The target is an HTH luxR-type domain-containing protein from an unclassified Frigoribacterium, and the sequence used may represent only one domain of it. The binder is a helical minibinder of 87 residues.

Target sequence: MTPTQAQILVELSRGQSYDTIGQRLYLAPTTVAYHVAKLQAKFRVPNRAALVAAAFVFGILAGDQWPIEASGLLHATLAEPCDDALDASTS

Starting binder: MLSKKDAKELVKKNPKIARILEKLSSSLRNIFIPAFFTVANNFMLNGPEVMGVSSIEDAMRTVLKVVVKGKDPKLYDEVLEELEKDQ

Here is the predicted structure of the unmutated complex.
């Protein structure tokens, strides 16, 4: 995986459009789409949701990058088992 | 961007997410949670086209398949059977 493809995955995980990703990375939107399609084929995934999930599985995206702006509070603890990490089920 | 509050609200609206989390080991949860909430947040902010999923349940099933099926196919099948039950 190239650094450009990793950056595209990060931006895609943040919900950025191909147009916005292209603007940030100085790529045409069609070039962004090309890289996304190649990544989908590489990871054998059918859509961009699956691609983002695969990125987490392979460690390309880490839990401490989600949400990145709050990574000071991230905790490696988002990676830790915590009953309250499941509290989304009990609230 | 999802906050802790928004994540709790999402799970309340989709109790199947809680059922999935109960079945996962801590290592799988550490991958599933950030992956699912990243996808779900994007779906809620941008609609179905950015991630290619039609609903939060579709996102949940998509992420579950990617995170769990490759690592623990038996657990994946068990979780799918649970999701087919009325919850």

The site on the target centres on a largely nonpolar helix running through Arg48 to Val57. It is flanked by the segment from Leu12 to Gln16 and by a loop containing Asp64 and Trp66. All structures and effects described here come from a structural model and, although plausible, remain unverified by experiment. Each mutant is compared with the parent sequence, meaning the best design up to that point.

## Mutant 1

The predicted result of V11H/I31M/G52T/T62L is poorer binding. In a shifted pose, binder Met31 keeps contact with target Val57 but loses Phe56. Binder Thr52 rests against target Asn47 without the backbone hydrogen bond that glycine makes, while Leu62 covers target Ala49 and Ala50 as threonine does. His11 makes no steady contact. The losses at positions 31 and 52 may contribute, but neither is isolated.

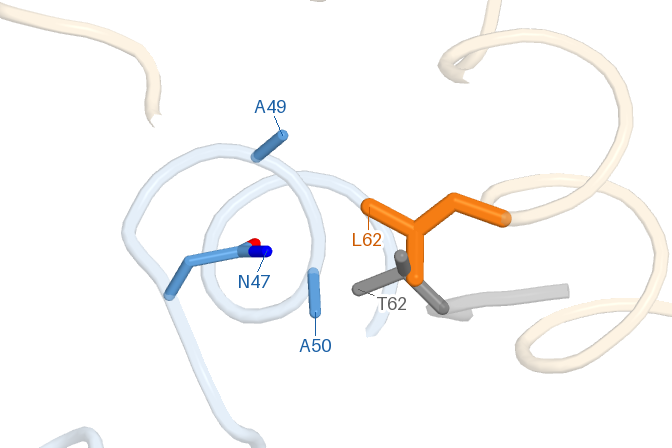
T62L near target Asn47, Ala49 and Ala50, with the old side chain in gray, the new one in orange and target residues in blue. Dashes in these pictures mark polar contacts in a single prediction; the text follows the consensus of the predictions, so the two can differ.

## Mutant 2

The K8S/V11S/A18R/N30E form of the binder is predicted to grip the target about as tightly as the parent sequence. None of these positions holds a steady contact before or after its swap, which probably explains why changes of size and charge are tolerated even though the pose moves.

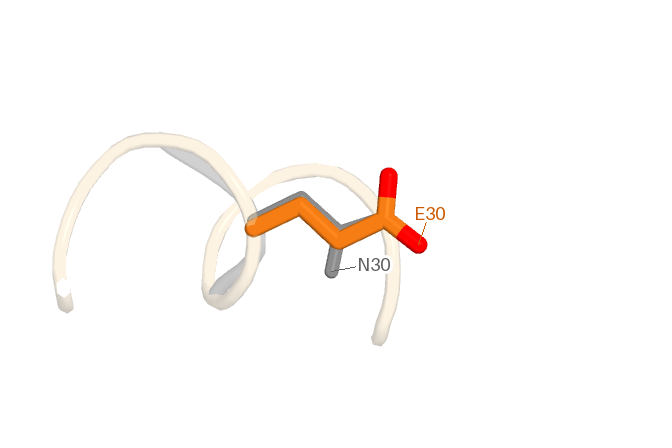
N30E, with the old binder laid onto the new pose and no target residue close enough to be drawn.

## Mutant 3

Under K8E, modelled affinity holds roughly steady. Neither lysine nor glutamate at this position in the binder's first helix engages the target consistently, so the charge reversal appears to matter little in this background. The swap is not retained.

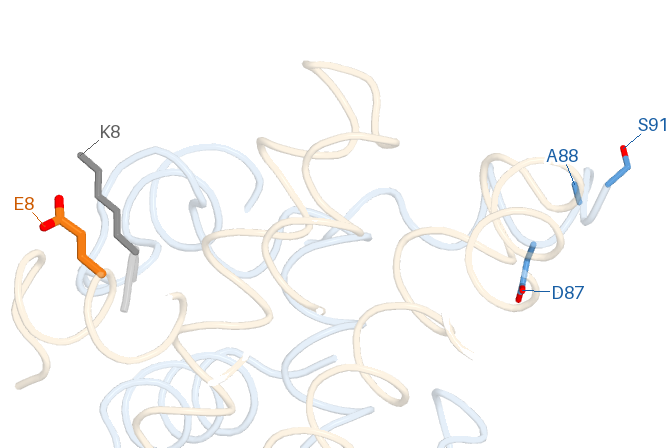
K8E, shown with target Asp87, Ala88 and Ser91.

## Mutant 4

P34I/E49K/G52D is expected to bind about as well as the parent sequence. Binder Ile34 keeps proline's contacts with target Phe56 and Gly63 and also reaches Ile68. Lys49 and Asp52 preserve the binder loop's backbone hydrogen bonds, and Asp52 adds a salt bridge to target Arg48. However, binder Leu2 leaves target Trp66, and binder Met51 loses its contact with target Leu12 and its backbone bond to Arg48. Gains and losses may cancel, and the parent sequence stays.

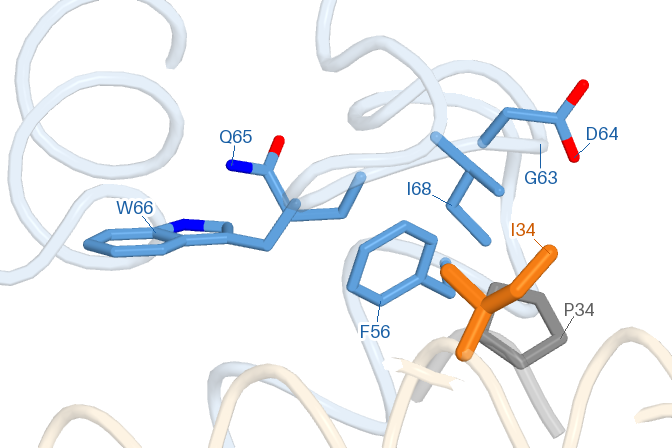
P34I among target Phe56, Gly63, Trp66 and Ile68.

## Mutant 5

For K8R/N30L/V39E/V66P, the prediction is a steep decline in affinity. The model cannot place this binder reliably, so only the former contacts offer clues. Binder Val39 lies against target Ala49 and Val52, where glutamate would bring a charge onto a nonpolar surface. Binder Val66 covers target Ala50, Ala53 and Ala54, and proline could distort the helix that presents it. Either is a likelier cause than the swaps at positions 8 and 30, which lack steady contacts.

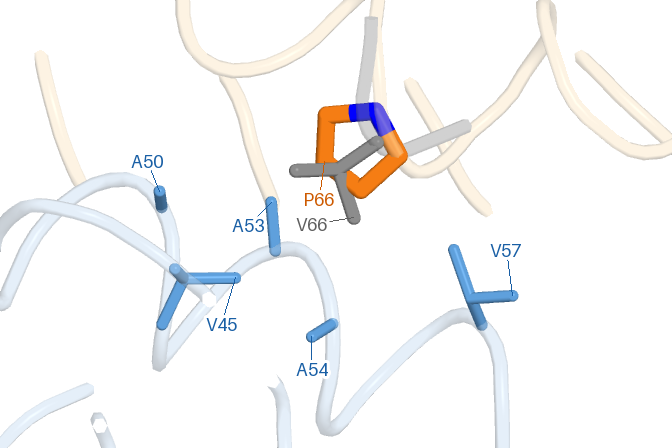
V66P beside target Ala50, Ala53, Ala54 and Val57.

## Mutant 6

L2W/I31M/T38F/M51D is expected to lower affinity sharply. No dependable complex emerges. In the parent sequence, binder Thr38 sits among target Ser13, Val52, Phe56 and Trp66, a space that may be too small for phenylalanine. Binder Met51 lies across target Leu12, Arg48, Ala49 and Val52, nonpolar packing that a short, charged aspartate is unlikely to replace. The swaps at positions 2 and 31 also alter contact residues, so the cause cannot be narrowed down.

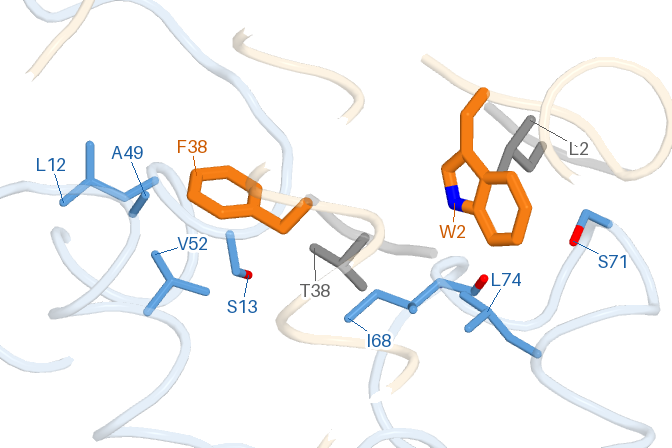
T38F and L2W, shown with target residues including Leu12, Ser13, Val52 and Ile68.

## Mutant 7

The computed outcome of I31L/T38Y/V50Q/G52M is much poorer binding. The binding geometry is again unresolved. A second aromatic residue at binder position 38 strengthens the suspicion that room is limited there. Yet the mutant also changes Ile31, which touches target Phe56 and Val57, and the loop residues whose backbones bond to target Arg48 and Asn47.

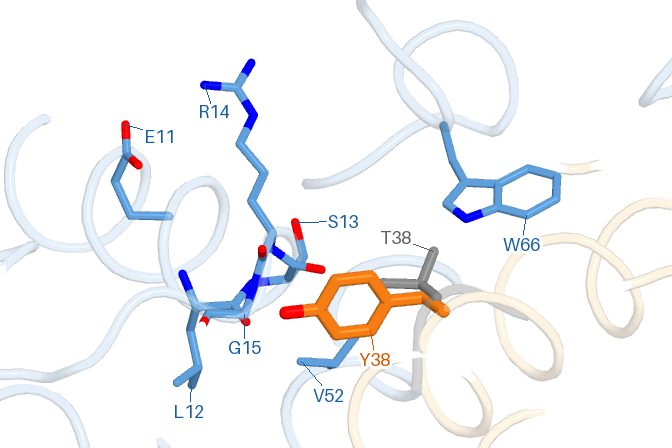
T38Y laid onto the earlier design's pose, near target Leu12, Ser13, Val52 and Trp66.

## Mutant 8

The P34I/V39A/N42G form should hold the target less tightly, according to the model. Binder Ile34 touches target Phe56 and Trp66, but the other swaps both remove side-chain atoms from the interface. Ala39 keeps target Ala49 and loses Val52. Gly42 only grazes target Gly15 and cannot reproduce asparagine's hydrogen bonds to the backbone of Ser13 and Gly15. Because P34I is tolerated in mutant 4, these truncations are the more probable cause.

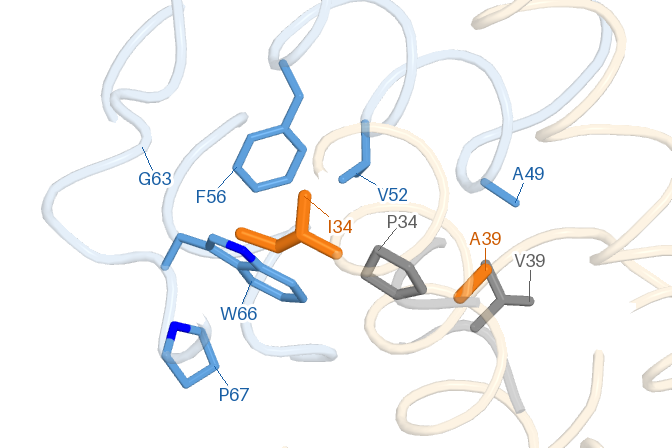
P34I and V39A, shown with target Ala49, Val52, Phe56 and Trp66.

## Mutant 9

With R29K/F37M/N46H, predicted affinity is essentially unchanged. Binder Met37 gives up phenylalanine's contact with target Trp66, and His46 leans on target Gly15 where asparagine hydrogen-bonds to its backbone. Position 29 has no steady partner in either form. The lost interactions seem dispensable in this background, though the mutant offers no reason to replace the parent sequence.

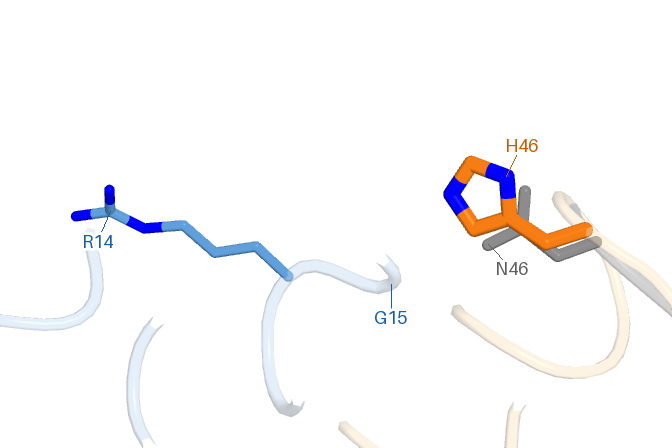
N46H near target Arg14 and Gly15, with the old binder laid onto the new pose.

## Mutant 10

L2S/K8P/V63F is predicted to bind less tightly than the parent sequence. Binder Phe63 touches target Ala49 as well as Ala53, but in the altered pose binder Ala35 loses target Ala53, and binder Thr38 loses target Val52 and Phe56. The ring may be propping the helices apart. Ser2 also lacks leucine's contact with target Trp66, and Pro8 could disturb the binder's first helix.

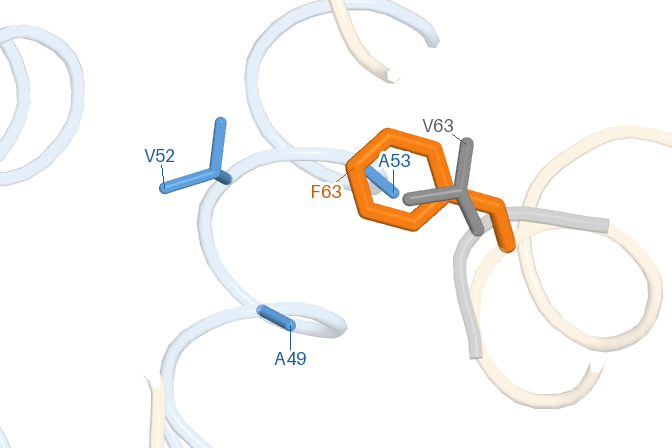
V63F near target Ala49, Val52 and Ala53, with the old binder laid onto the new pose.

## Mutant 11

For M1D/K12Q/F37Y/V50A, the model indicates no real departure from the parent sequence, which is kept. Binder Tyr37 meets target Trp66 as phenylalanine does. Ala50 retains the hydrogen bond to target Arg48, as is reasonable for a bond made by the binder's backbone. Positions 1 and 12 remain without steady contacts.

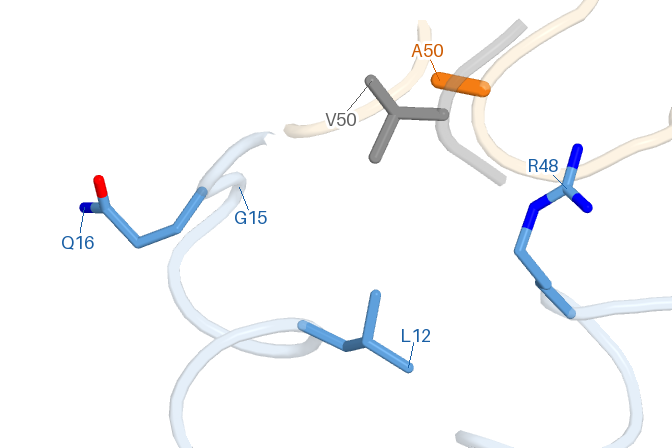
V50A, shown with target Leu12, Gly15, Gln16 and Arg48.

## Mutant 12

A59V is expected to raise affinity. Neither alanine nor valine at this position in the binder's fourth helix makes steady contact with the target, so the effect is presumably indirect, perhaps through packing within the binder. As the pose adjusts, binder Val39 gains target Ala53, while binder Asn42 hydrogen-bonds to target Arg48 and binder Val50 settles against it. Binder Glu49 loses its backbone bond to that arginine. This mutant becomes the parent sequence.

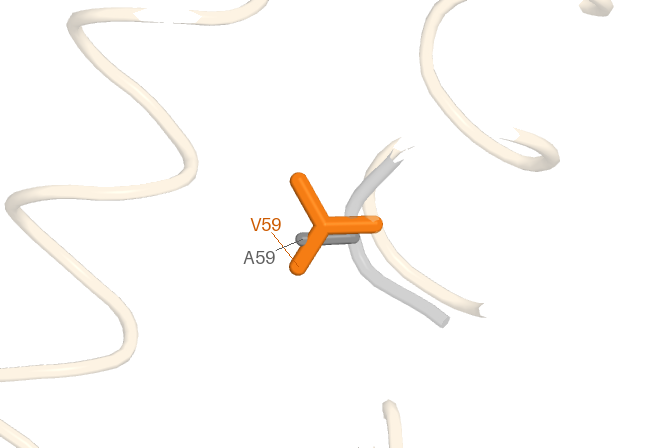
A59V, with no target residue close enough to be drawn.

## Mutant 13

The modelled consequence of K8E/I33M/T38V/E49R is improved binding. Binder Val38 keeps threonine's contacts with target Ser13 and Phe56 and adds Trp66 and Ile68. Valine has nearly the same shape as threonine but no hydroxyl, which plausibly suits these mostly nonpolar surroundings. The other swapped residues make no steady contact, although the new pose gives binder Lys4 a salt bridge to target Asp64. No single swap can be credited, and all four are carried forward.

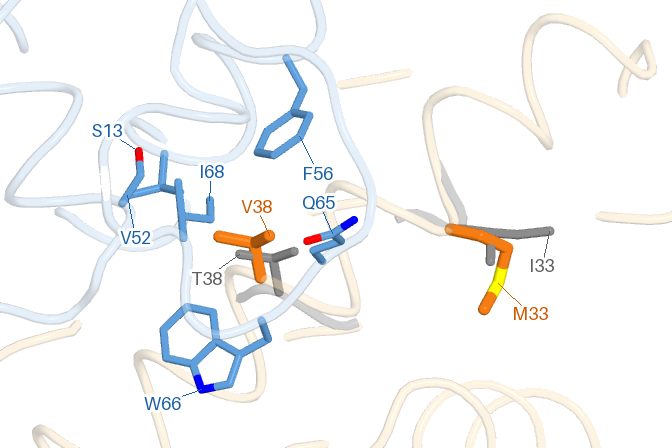
T38V and I33M near target Ser13, Phe56, Trp66 and Ile68, with the old binder laid onto the new pose.

## Mutant 14

The I31W form is predicted to grip the target far less tightly. Binder Trp31 touches both target Phe56 and Val57, whereas isoleucine in the parent sequence now touches only Phe56. Elsewhere, binder Lys4 and Pro34 lose target Asp64, and the salt bridge disappears. New hydrogen bonds from binder Asn42 evidently do not compensate. This single swap accounts for the decline, possibly because the bulky indole interferes with the fit of neighbouring residues.

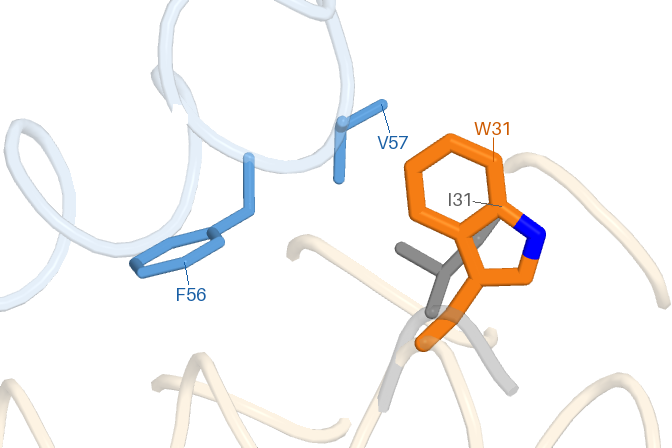
I31W against target Phe56 and Val57.

## Mutant 15

Under M1E/P34S/V63F, computed affinity falls markedly. No trustworthy pose is available to explain the result. In the parent sequence, binder Met1 touches target Trp66, and binder Pro34 touches target Phe56 and Asp64, so the polar replacements may forfeit useful packing. V63F also appears in mutant 10, which makes crowding over target Ala53 a recurring but unproven explanation.

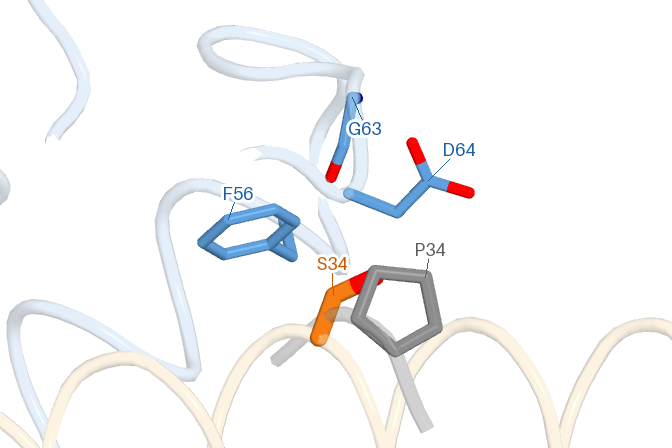
P34S laid onto the earlier design's pose, beside target Phe56, Gly63 and Asp64.

## Mutant 16

K4R/P34I/L45K should, by prediction, bind more tightly than the parent sequence. Binder Ile34 extends proline's contacts with target Phe56 and Asp64 to Gly63, Gln65, Trp66 and Leu74. Arg4 keeps the salt bridge to target Asp64 and lies against Trp66, while Lys45 touches target Gly15 in place of leucine's contact with Trp66. In the rearranged complex, binder Glu8 and Asn30 also meet that tryptophan, although binder Val38 leaves it.

Since P34I brings no net gain in mutants 4 and 8, any benefit from it probably depends on the accompanying residues. All three swaps enter the parent sequence.

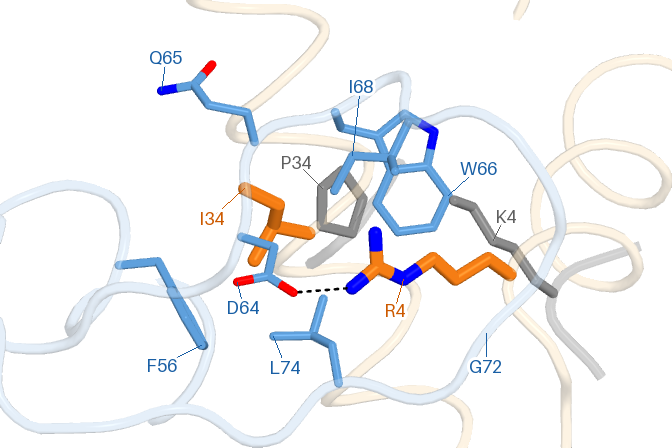
P34I and K4R, shown with target Phe56, Asp64, Trp66 and Leu74.

## Mutant 17

For A35K/T62S/V67Q, a large drop in affinity is predicted. The model finds no convincing arrangement of the two chains. Binder Ala35 fits against target Ala53 and Phe56, where a long, charged lysine would probably be hard to accommodate. T62S removes a methyl group from a residue facing target Ala49 and Ala50, and V67Q sets a polar amide opposite target Val57. Each could weaken the nonpolar centre of the interface.

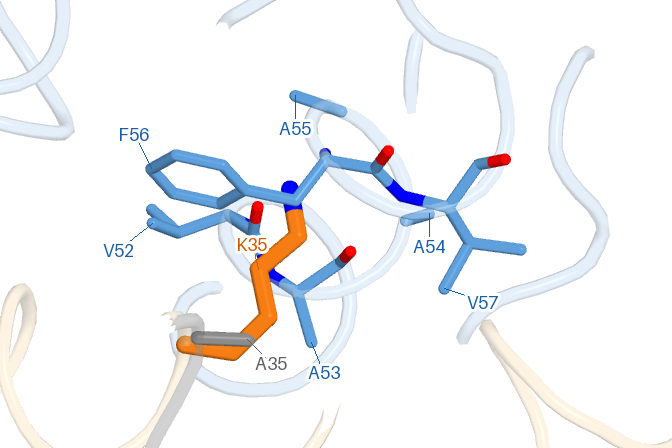
A35K laid onto the earlier design's pose, near target Val52, Ala53, Phe56 and Val57.

## Mutant 18

R4F/F37W/K71I is expected to reduce affinity substantially. Binder Phe4 loses both arginine's salt bridge to target Asp64 and its contact with Trp66. Binder Trp37 touches target Leu73 instead of Trp66 and Leu74. Ile71 still meets target Val57 but cannot make lysine's hydrogen bond to its backbone. Binder Glu8 and Asn30 also part from target Trp66, suggesting that the arrangement around that residue has come undone.

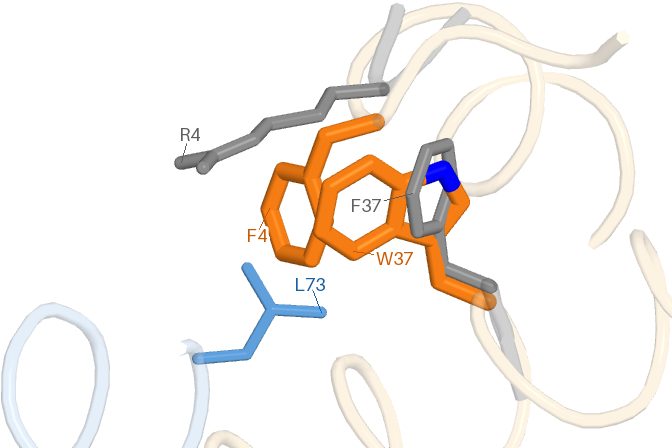
R4F and F37W, shown with target Leu73 and the old binder laid onto the new pose.

## The resulting design and the target's preferences

The best design overall is mutant 16, which carries K4R/K8E/I33M/P34I/T38V/L45K/E49R/A59V relative to the start. It is predicted to bind far better than the starting binder, and its interface is modelled with confidence.

Final binder: MLSRKDAEELVKKNPKIARILEKLSSSLRNIFMIAFFVVANNFMKNGPRVMGVSSIEDVMRTVLKVVVKGKDPKLYDEVLEELEKDQ

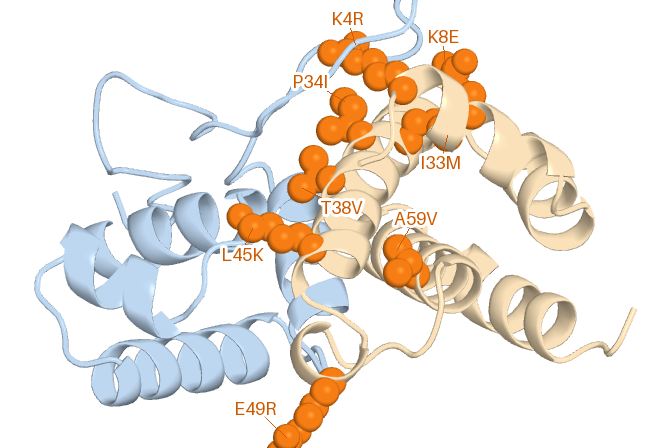
The final complex, with the target in pale blue, the binder in pale orange and side chains that differ from the start as orange spheres.

The predictions favor compact, mostly nonpolar side chains at the centre of the interface. Binder Ala35, Val38 and Val39 on one helix, with Thr62, Val63, Val66 and Val67 on the next, cover the target surface from Ala49 to Val57. Valine at binder position 59 appears to support this fit indirectly. At one edge, binder Asn42 and Asn46 hydrogen-bond to the target backbone around Ser13 and Gly15, although position 46 tolerates histidine. The binder loop at Met51 and Gly52 uses its own backbone to engage target Asn47 to Ala49.

At the other edge, the predictions favor a positive residue at binder position 4 opposite target Asp64. Binder Arg4, Glu8, Asn30, Met33, Ile34 and Phe37 together surround target Trp66, and binder Lys71 bonds to the backbone of target Val57.

The clearest swap to avoid is tryptophan at binder position 31. Evidence from combined swaps also argues against aromatic rings at 38 and 63, charges at 35, 39 and 51, proline at 66, truncation at 39 and 42, and loss of the positive charge at 4.